Target, an RNA 2',3'-cyclic phosphodiesterase from Alphaproteobacteria: MLRLFVGIGFSPELKLHLSSLCSGIPGAKWVDPGNFHLTLRFIGEVGEDIAADIDEALSRLRARRFTLQIAGTGVFGGGDKPRSLWAGVERTPELSALRDKVEQAMMRAGLPPEPRKFAPHVTLARLRAPSLDQLRAFLVTHAQFHADPLPVERFSLVASFPTKSGSVYEDQADYRLLH

Starting minibinder, 67 residues: SLPEEAAELLKGKLRILGNPENVRVEPVSPNPEDDDDDDLLIHLRLPGVSREDIERLVDAIIEVFAR

Predicted complex (target, then binder):
Amino acid sequence: MLRLFVGIGFSPELKLHLSSLCSGIPGAKWVDPGNFHLTLRFIGEVGEDIAADIDEALSRLRARRFTLQIAGTGVFGGGDKPRSLWAGVERTPELSALRDKVEQAMMRAGLPPEPRKFAPHVTLARLRAPSLDQLRAFLVTHAQFHADPLPVERFSLVASFPTKSGSVYEDQADYRLLH
Amino acid sequence: SLPEEAAELLKGKLRILGNPENVRVEPVSPNPEDDDDDDLLIHLRLPGVSREDIERLVDAIIEVFAR
């Protein structure tokens, strides 16, 4: 069984820039900068036969290169508690088109469609009972965050492996976008 | 649903404060790698917004979590 997702990786420069957001809330579990990415589709645990079907479907996908726009910050909540912090990703027509084609590939591989609305983001931290004063200060400080546009020339099928210190990601395949 | 009710309540508070266009509140798909239970998205995109208005908007958001 492999735990898979489809995602876009980032340049070292963008990872460094995003890492500058990752302080100011003691007790937050900040994402390792090497793991920053944008998830297009979470797949979950699948067998090798389904993983091969997914790879085949994604290999046939055709989409043009575009740029990724990262701006703003946000919070996911759960049970009236702040659960995670993230940097926002603009939902451009090109990003939406790629995500829709990824969804079509998932359905061709026999997976159900993603039931939730696409909310592109880059996770910065998981939160557990953070100081609300510190969360407030974070949100005020970074309300106008933005990064230089990232050229997107490929996307990847990624396996996620849990470890004692967090998740380790391993690219299973990369898929080039068209000029 | 409960996330949809929370989203509508926060939108109502933010509308009263006068700057809802720069804040998006939605029931959501979570980041699957990091969470089993996320059900509410709050996104701040505040270019060109005054420091005073940023603080007002953030205070309204923090009140959701202070319940």

The site spans the target's strand around Thr73 to Gly77, nearby Trp86, and a helix bearing Leu132, Arg136, Leu139 and Val140. The binder pairs its second strand with that strand and rests its second helix against that helix. Every structure and binding outcome here is computed, and nothing is measured. Each candidate edits the reference, the best design so far.

## Candidate 1

Q: What's the binding verdict on Asp34Glu, Asp37Arg and Asp59Glu?

A: Unfavorable: predicted binding is weaker, so the reference stays. In the binder's long loop, Glu34 gains a salt bridge to target Arg126, but Arg37 puts positive charge near target Arg83. Helix residue 59 keeps its bridge to target Arg136. Repulsion may contribute, as may a lost backbone hydrogen bond between binder Asp39 and target Gly77.

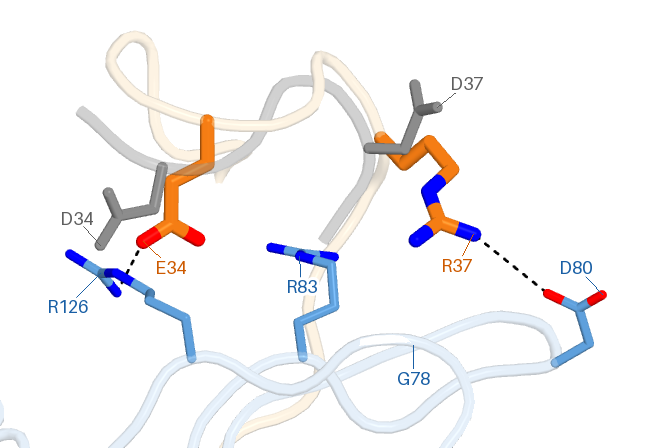
Asp34Glu and Asp37Arg near target Arg83 and Arg126, with the old binder overlaid on the new pose, old side chains gray, new ones orange and target residues blue. Throughout, dashed lines are the polar contacts of just the one model drawn; the discussion ignores those that don't recur across predictions.

## Candidate 2

Q: After Leu41Met and Ile62Val, does the binder attach better?

A: Yes, it is predicted to attach better, and this becomes the reference. On the binder's strand, Met41 lies against target Phe76 and Trp86, as leucine does. On its helix, the smaller Val62 keeps target Leu132 and Arg136 but leaves Leu135. Flexible methionine may fit the aromatic rings better, though neither edit is tested alone.

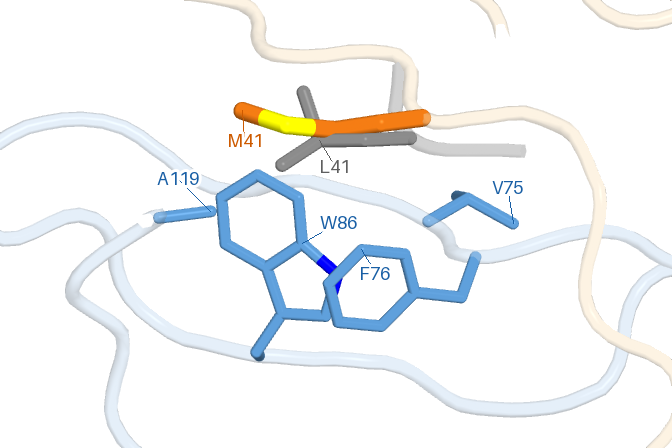
Leu41Met beside target Phe76 and Trp86.

## Candidate 3

Q: Could Ser1Ala and Glu26Thr cost the binder some grip?

A: Yes, the predicted grip loosens, and both edits are dropped. The binder's Ser1 only grazes target Asp80, and alanine makes no lasting contact. On the first strand, short, neutral Thr26 cannot replace glutamate's salt bridge to target Lys117, the likelier cause.

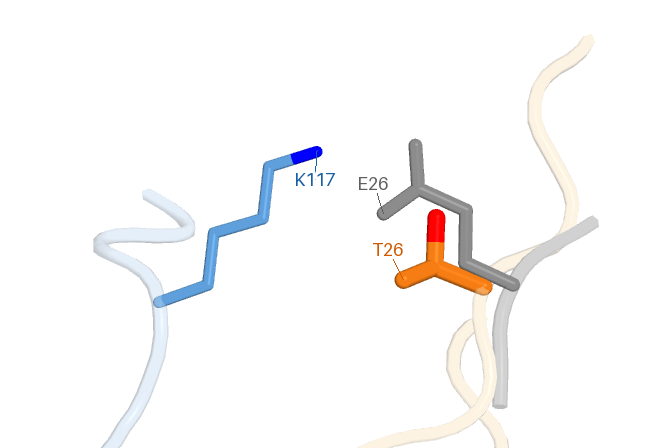
Glu26Thr near target Lys117.

## Candidate 4

Q: Verdict on Val28Glu and Gly48Leu?

A: Strongly detrimental in the prediction, so neither is kept. Binder loop residue 28 trades a slight touch on target Phe76 for contact with Arg116, while residue 48 still only brushes target Gln144. Binder Val49 loses its backbone hydrogen bond to Gln144, and binder Asp37 its salt bridge to target Arg83. Replacing flexible glycine may strain the turn before the helix.

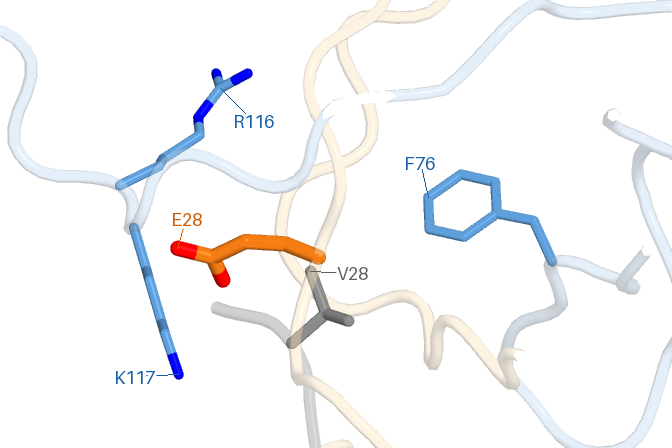
Val28Glu among target Phe76, Arg116 and Lys117.

## Candidate 5

Q: Do Ser1Arg and Val58Tyr sacrifice binding strength?

A: Yes, predicted strength falls sharply, and the reference stands. In the reference, Ser1 is peripheral, while helix residue Val58 nestles against target Arg136, Leu139 and Val140. Tyrosine may be too bulky there, but this candidate cannot be reliably placed on the target, so its contacts are unknown.

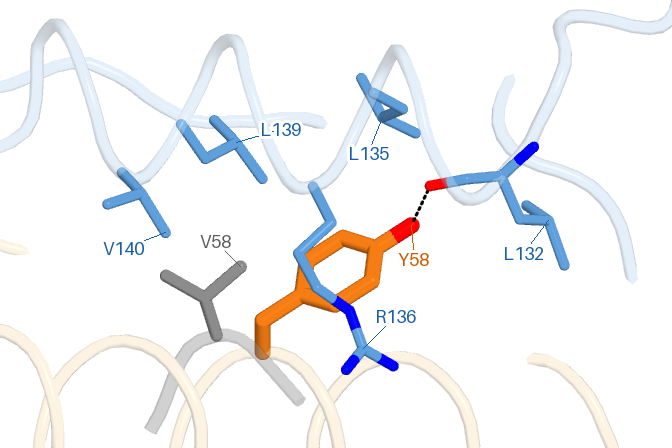
Val58Tyr by target Arg136, Leu139 and Val140.

## Candidate 6

Q: What's the binding verdict on Arg51Lys and Phe65Met?

A: Unfavorable: predicted binding is much weaker, and both are discarded. On the binder's helix, Lys51 loses arginine's contact with target Val140. Phe65 covers target Val75, Gly77, Lys81, Pro82 and Leu135, whereas methionine keeps only Val75 and Pro82. Binder Asp39 also loses its bond to target Gly77, suggesting that the strand pairing frays.

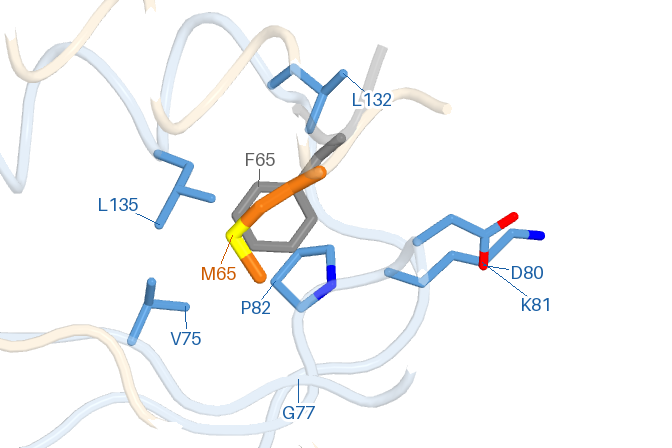
Phe65Met near target Val75, Gly77, Lys81, Pro82 and Leu135.

## Candidate 7

Q: Would you say the binder attaches better after Pro47His and Phe65Met?

A: No, it is predicted to attach far less well, so the reference holds. Binder loop residue 47 skims the target either way. Met65 retains target Val75, Pro82 and Leu135 but loses Gly77 and Lys81. Backbone hydrogen bonds from binder Asp39 to target Gly77 and binder Leu46 to target Gln144 disappear. The repeated loss at Gly77 casts suspicion on Met65, without isolating it.

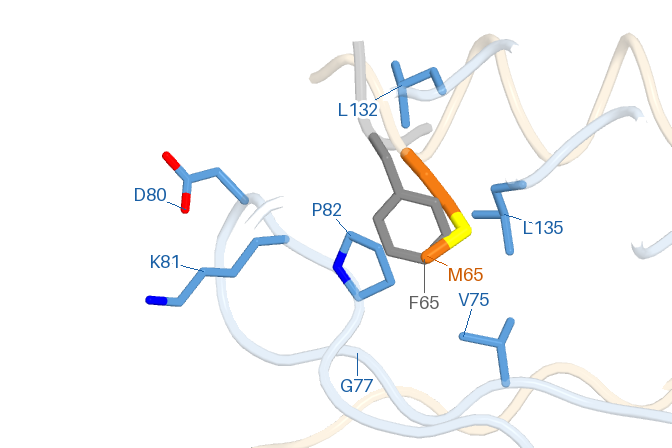
Phe65Met with target Val75, Pro82 and Leu135.

## Candidate 8

Q: Could Leu40Phe, His43Tyr and Phe65Leu loosen the binder's grip?

A: No, the predicted grip stays about as before, and the reference is unchanged. Leu65 gives up phenylalanine's packing, but strand residue Phe40 spreads over target Gly77, Gly78, Asp80 and Lys81. Tyr43 keeps histidine's hydrogen bond to target Ala71 and its contacts with Trp86 and Gly88, adding Gly72. The new ring at 40 may compensate for the one removed at 65.

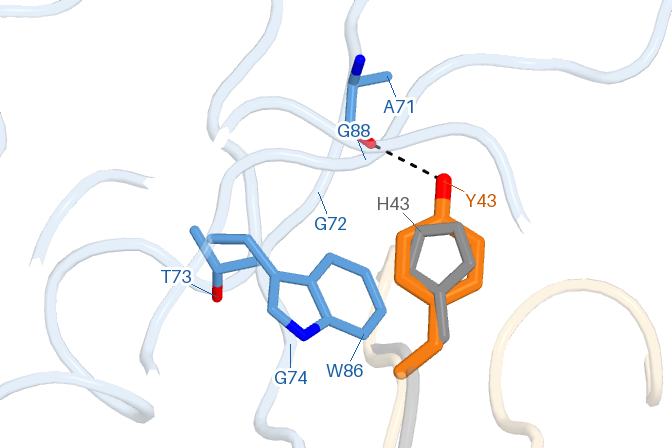
His43Tyr beside target Ala71, Gly72, Trp86 and Gly88.

## Candidate 9

Q: Verdict on Leu46Lys and Val58Ile?

A: Predicted to be highly detrimental, so neither carries forward. Just past the binder's strand, Leu46 touches target Ala143 and bonds through its backbone to Ala143 and Gln144; lysine loses all of this. Ile58 keeps valine's contacts, though binder Ile54 slips off target Val140. Either the new charge or the added bulk could unsettle this corner.

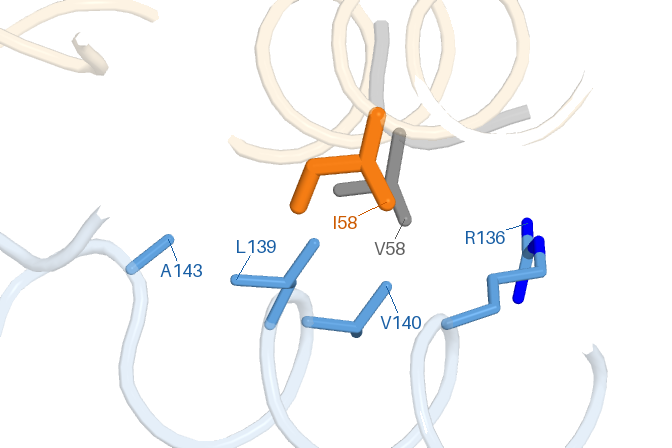
Val58Ile against target Arg136, Leu139 and Val140.

## Candidate 10

Q: Do Val28Gln, Asp34Glu and Leu46Ala sacrifice binding strength?

A: No, predicted strength improves, and all three enter the reference. In the binder's long loop, Gln28 settles onto target Phe76, which valine only grazes, and the previously unengaged position 34 forms a salt bridge with target Arg126. Ala46 gives up packing on target Ala143 but keeps both backbone bonds, suggesting that they matter more than a large side chain.

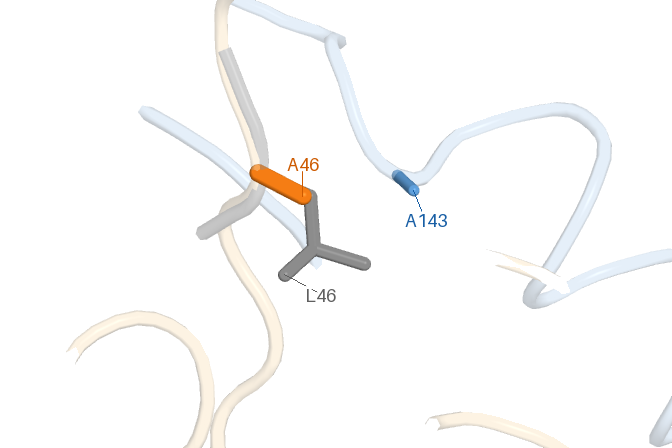
Leu46Ala next to target Ala143.

## Candidate 11

Q: What's the binding verdict on Glu33Pro, Leu40Glu and Arg67Ser?

A: Unfavorable: modelled binding is far weaker, and the edits are dropped. Binder loop residue 33 exchanges hydrogen bonds to target Arg3, His37 and Thr39 for contact with target Phe42. Glu40 keeps the backbone bond to target Gly77 but loses leucine's packing, and its charge may sit poorly near target Asp80. Terminal residue 67 hardly engages either way. Binder Glu26 also loses its bridge to target Lys117.

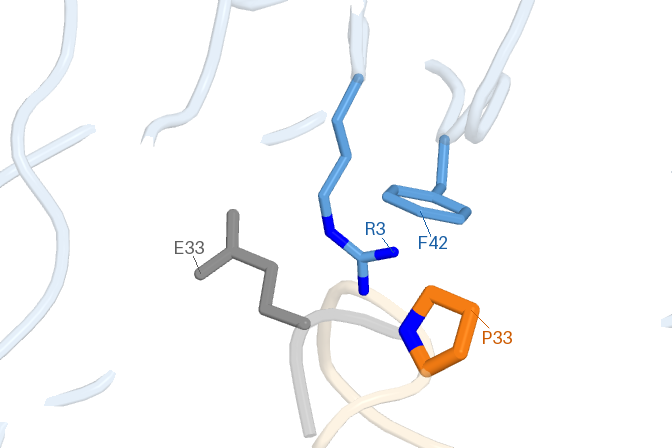
Glu33Pro near target Arg3 and Phe42, with the old binder overlaid on the new pose.

## Candidate 12

Q: With Pro30Glu and Ile54Glu, does the binder attach better than before?

A: No, predicted attachment is much poorer, and the reference remains. Binder loop residue 30, previously free, reaches target His121 and Thr123. On the helix, Glu54 keeps target Ala143 and hydrogen-bonds to Gln144, but loses isoleucine's contact with Val140. Binder Leu44 also leaves target Leu139. A charge probably suits this hydrophobic patch poorly.

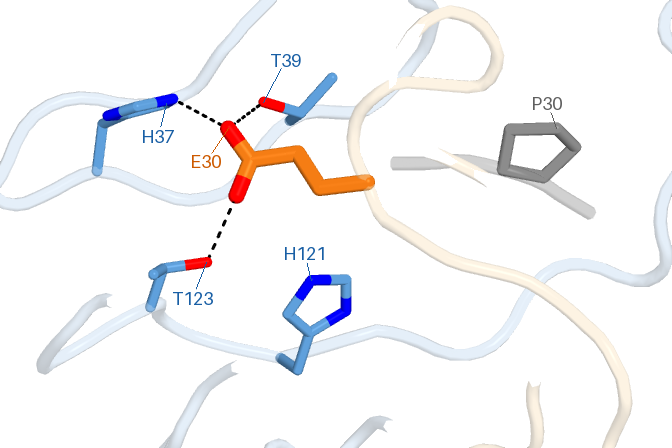
Pro30Glu near target His121 and Thr123, with the old binder overlaid on the new pose.

## Candidate 13

Q: Could Glu34Lys and Asp38Gln cost the binder some grip?

A: No, the predicted grip tightens, making this the reference. Lys34 abandons the salt bridge to target Arg126 and rests on target Phe42, despite the like charge of nearby Arg116. Gln38 keeps aspartate's contacts with target Phe76 and Arg83, adding a hydrogen bond to Ser84 and a backbone bond to Arg116. Binder Ser29 and Asn31 gain hydrogen bonds too, so a better seated loop may explain the gain.

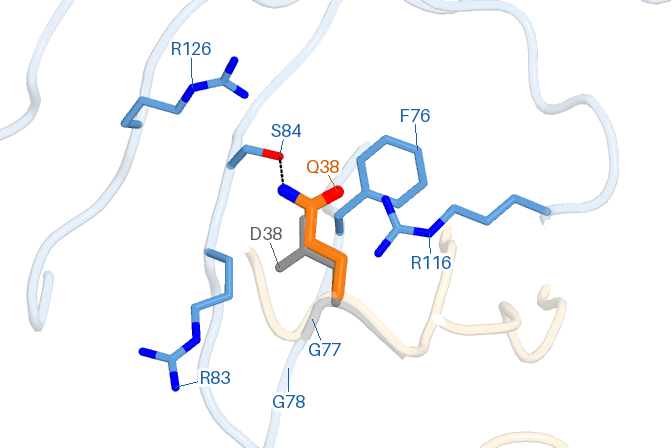
Asp38Gln among target Phe76, Arg83, Ser84 and Arg116.

## Candidate 14

Q: Verdict on Ser29Ile and Ile42Val?

A: Neutral in the prediction, so the reference stays. Binder loop residue 29 swaps a backbone hydrogen bond to target Arg116 for packing, and binder Pro30 picks up such a bond. Strand residue 42 pairs with target Val75 through its backbone either way, which may be why trimming it is tolerated.

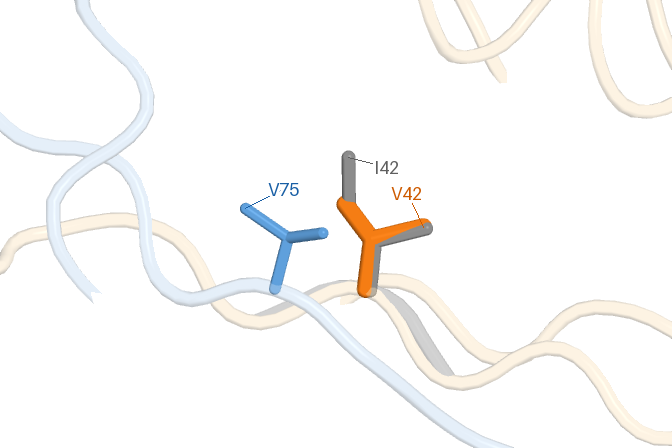
Ile42Val opposite target Val75.

## Candidate 15

Q: Do Ile54Phe and Arg67Met sacrifice binding strength?

A: Yes, a great deal of predicted strength is lost, and neither is kept. Terminal residue 67 has no lasting target contact in either form. Binder Phe54 retains only Ala143 of the target's Val140, Ala143 and Gln144. With the glutamate result, this suggests that the position needs isoleucine's compact shape as well as its hydrophobicity.

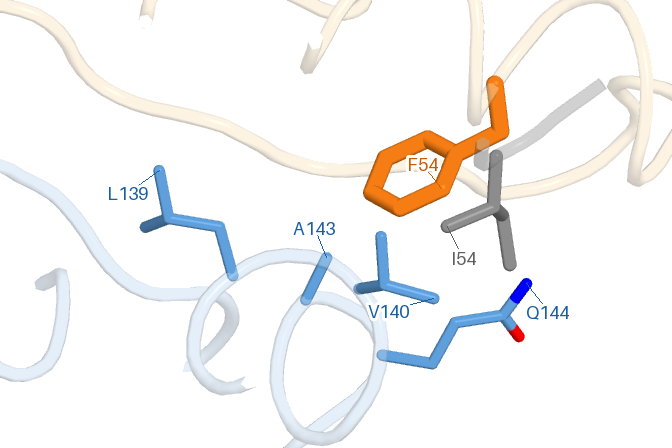
Ile54Phe by target Val140, Ala143 and Gln144.

## Candidate 16

Q: What's the binding verdict on Arg15Glu and Pro47Arg?

A: Indifferent: no real change is predicted, and the reference stands. Position 15, on the binder's first helix, stays clear of the target, and Arg47 loses only proline's faint touch on target Ala143 and Gln144. Binder Ala46 and Val49 lose backbone bonds to Gln144, perhaps offset by a new bond from binder Asp39 to target Gly79.

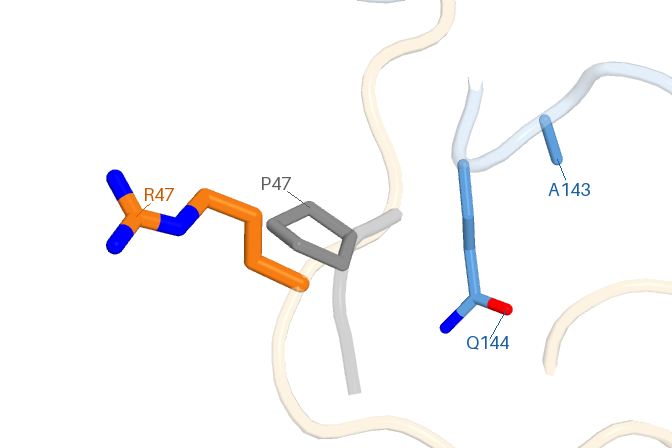
Pro47Arg near target Ala143 and Gln144.

## What the target wants

The best design is candidate 13: SLPEEAAELLKGKLRILGNPENVRVEPQSPNPEKDDDQDLMIHLRAPGVSREDIERLVDAIVEVFAR

It carries Val28Gln, Asp34Lys, Asp38Gln, Leu41Met, Leu46Ala and Ile62Val. It is predicted to bind far better than the start, with a confidently modelled interface.

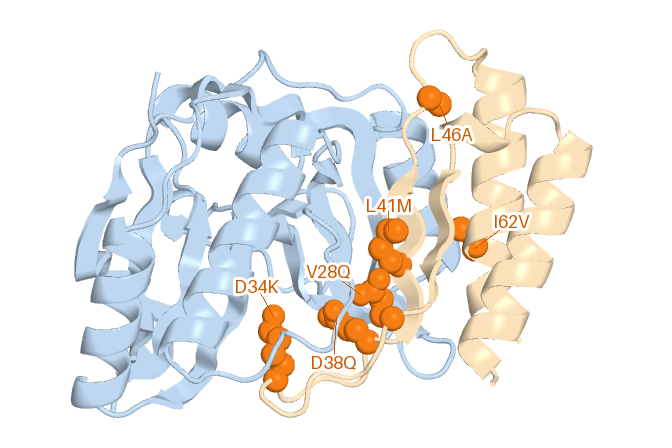
The final complex, with the target pale blue, the binder pale orange and side chains that differ from the start as orange spheres.

The predictions favor a binder strand, residues 39 to 44, paired with target Thr73, Val75 and Gly77, followed by alanine at 46 bonding through its backbone to target Ala143 and Gln144. They favor hydrophobic Met41 over target Phe76 and Trp86, and a ring at 43. On the binder's helix, compact Ile54, Val58 and Val62 suit the target's helix, while an aromatic ring at 65, or possibly 40, covers the area around target Gly77.

Around this core, they favor binder acids at 26, 37 and 59 facing target Lys117, Arg83 and Arg136, and glutamines at 28 and 38 against target Phe76. Since edits come in groups, blame is tentative, but the predictions disfavor bulky rings at binder positions 54 and 58, charges at 40, 46 and 54, arginine at 37, methionine at 65, and leucine in place of Gly48.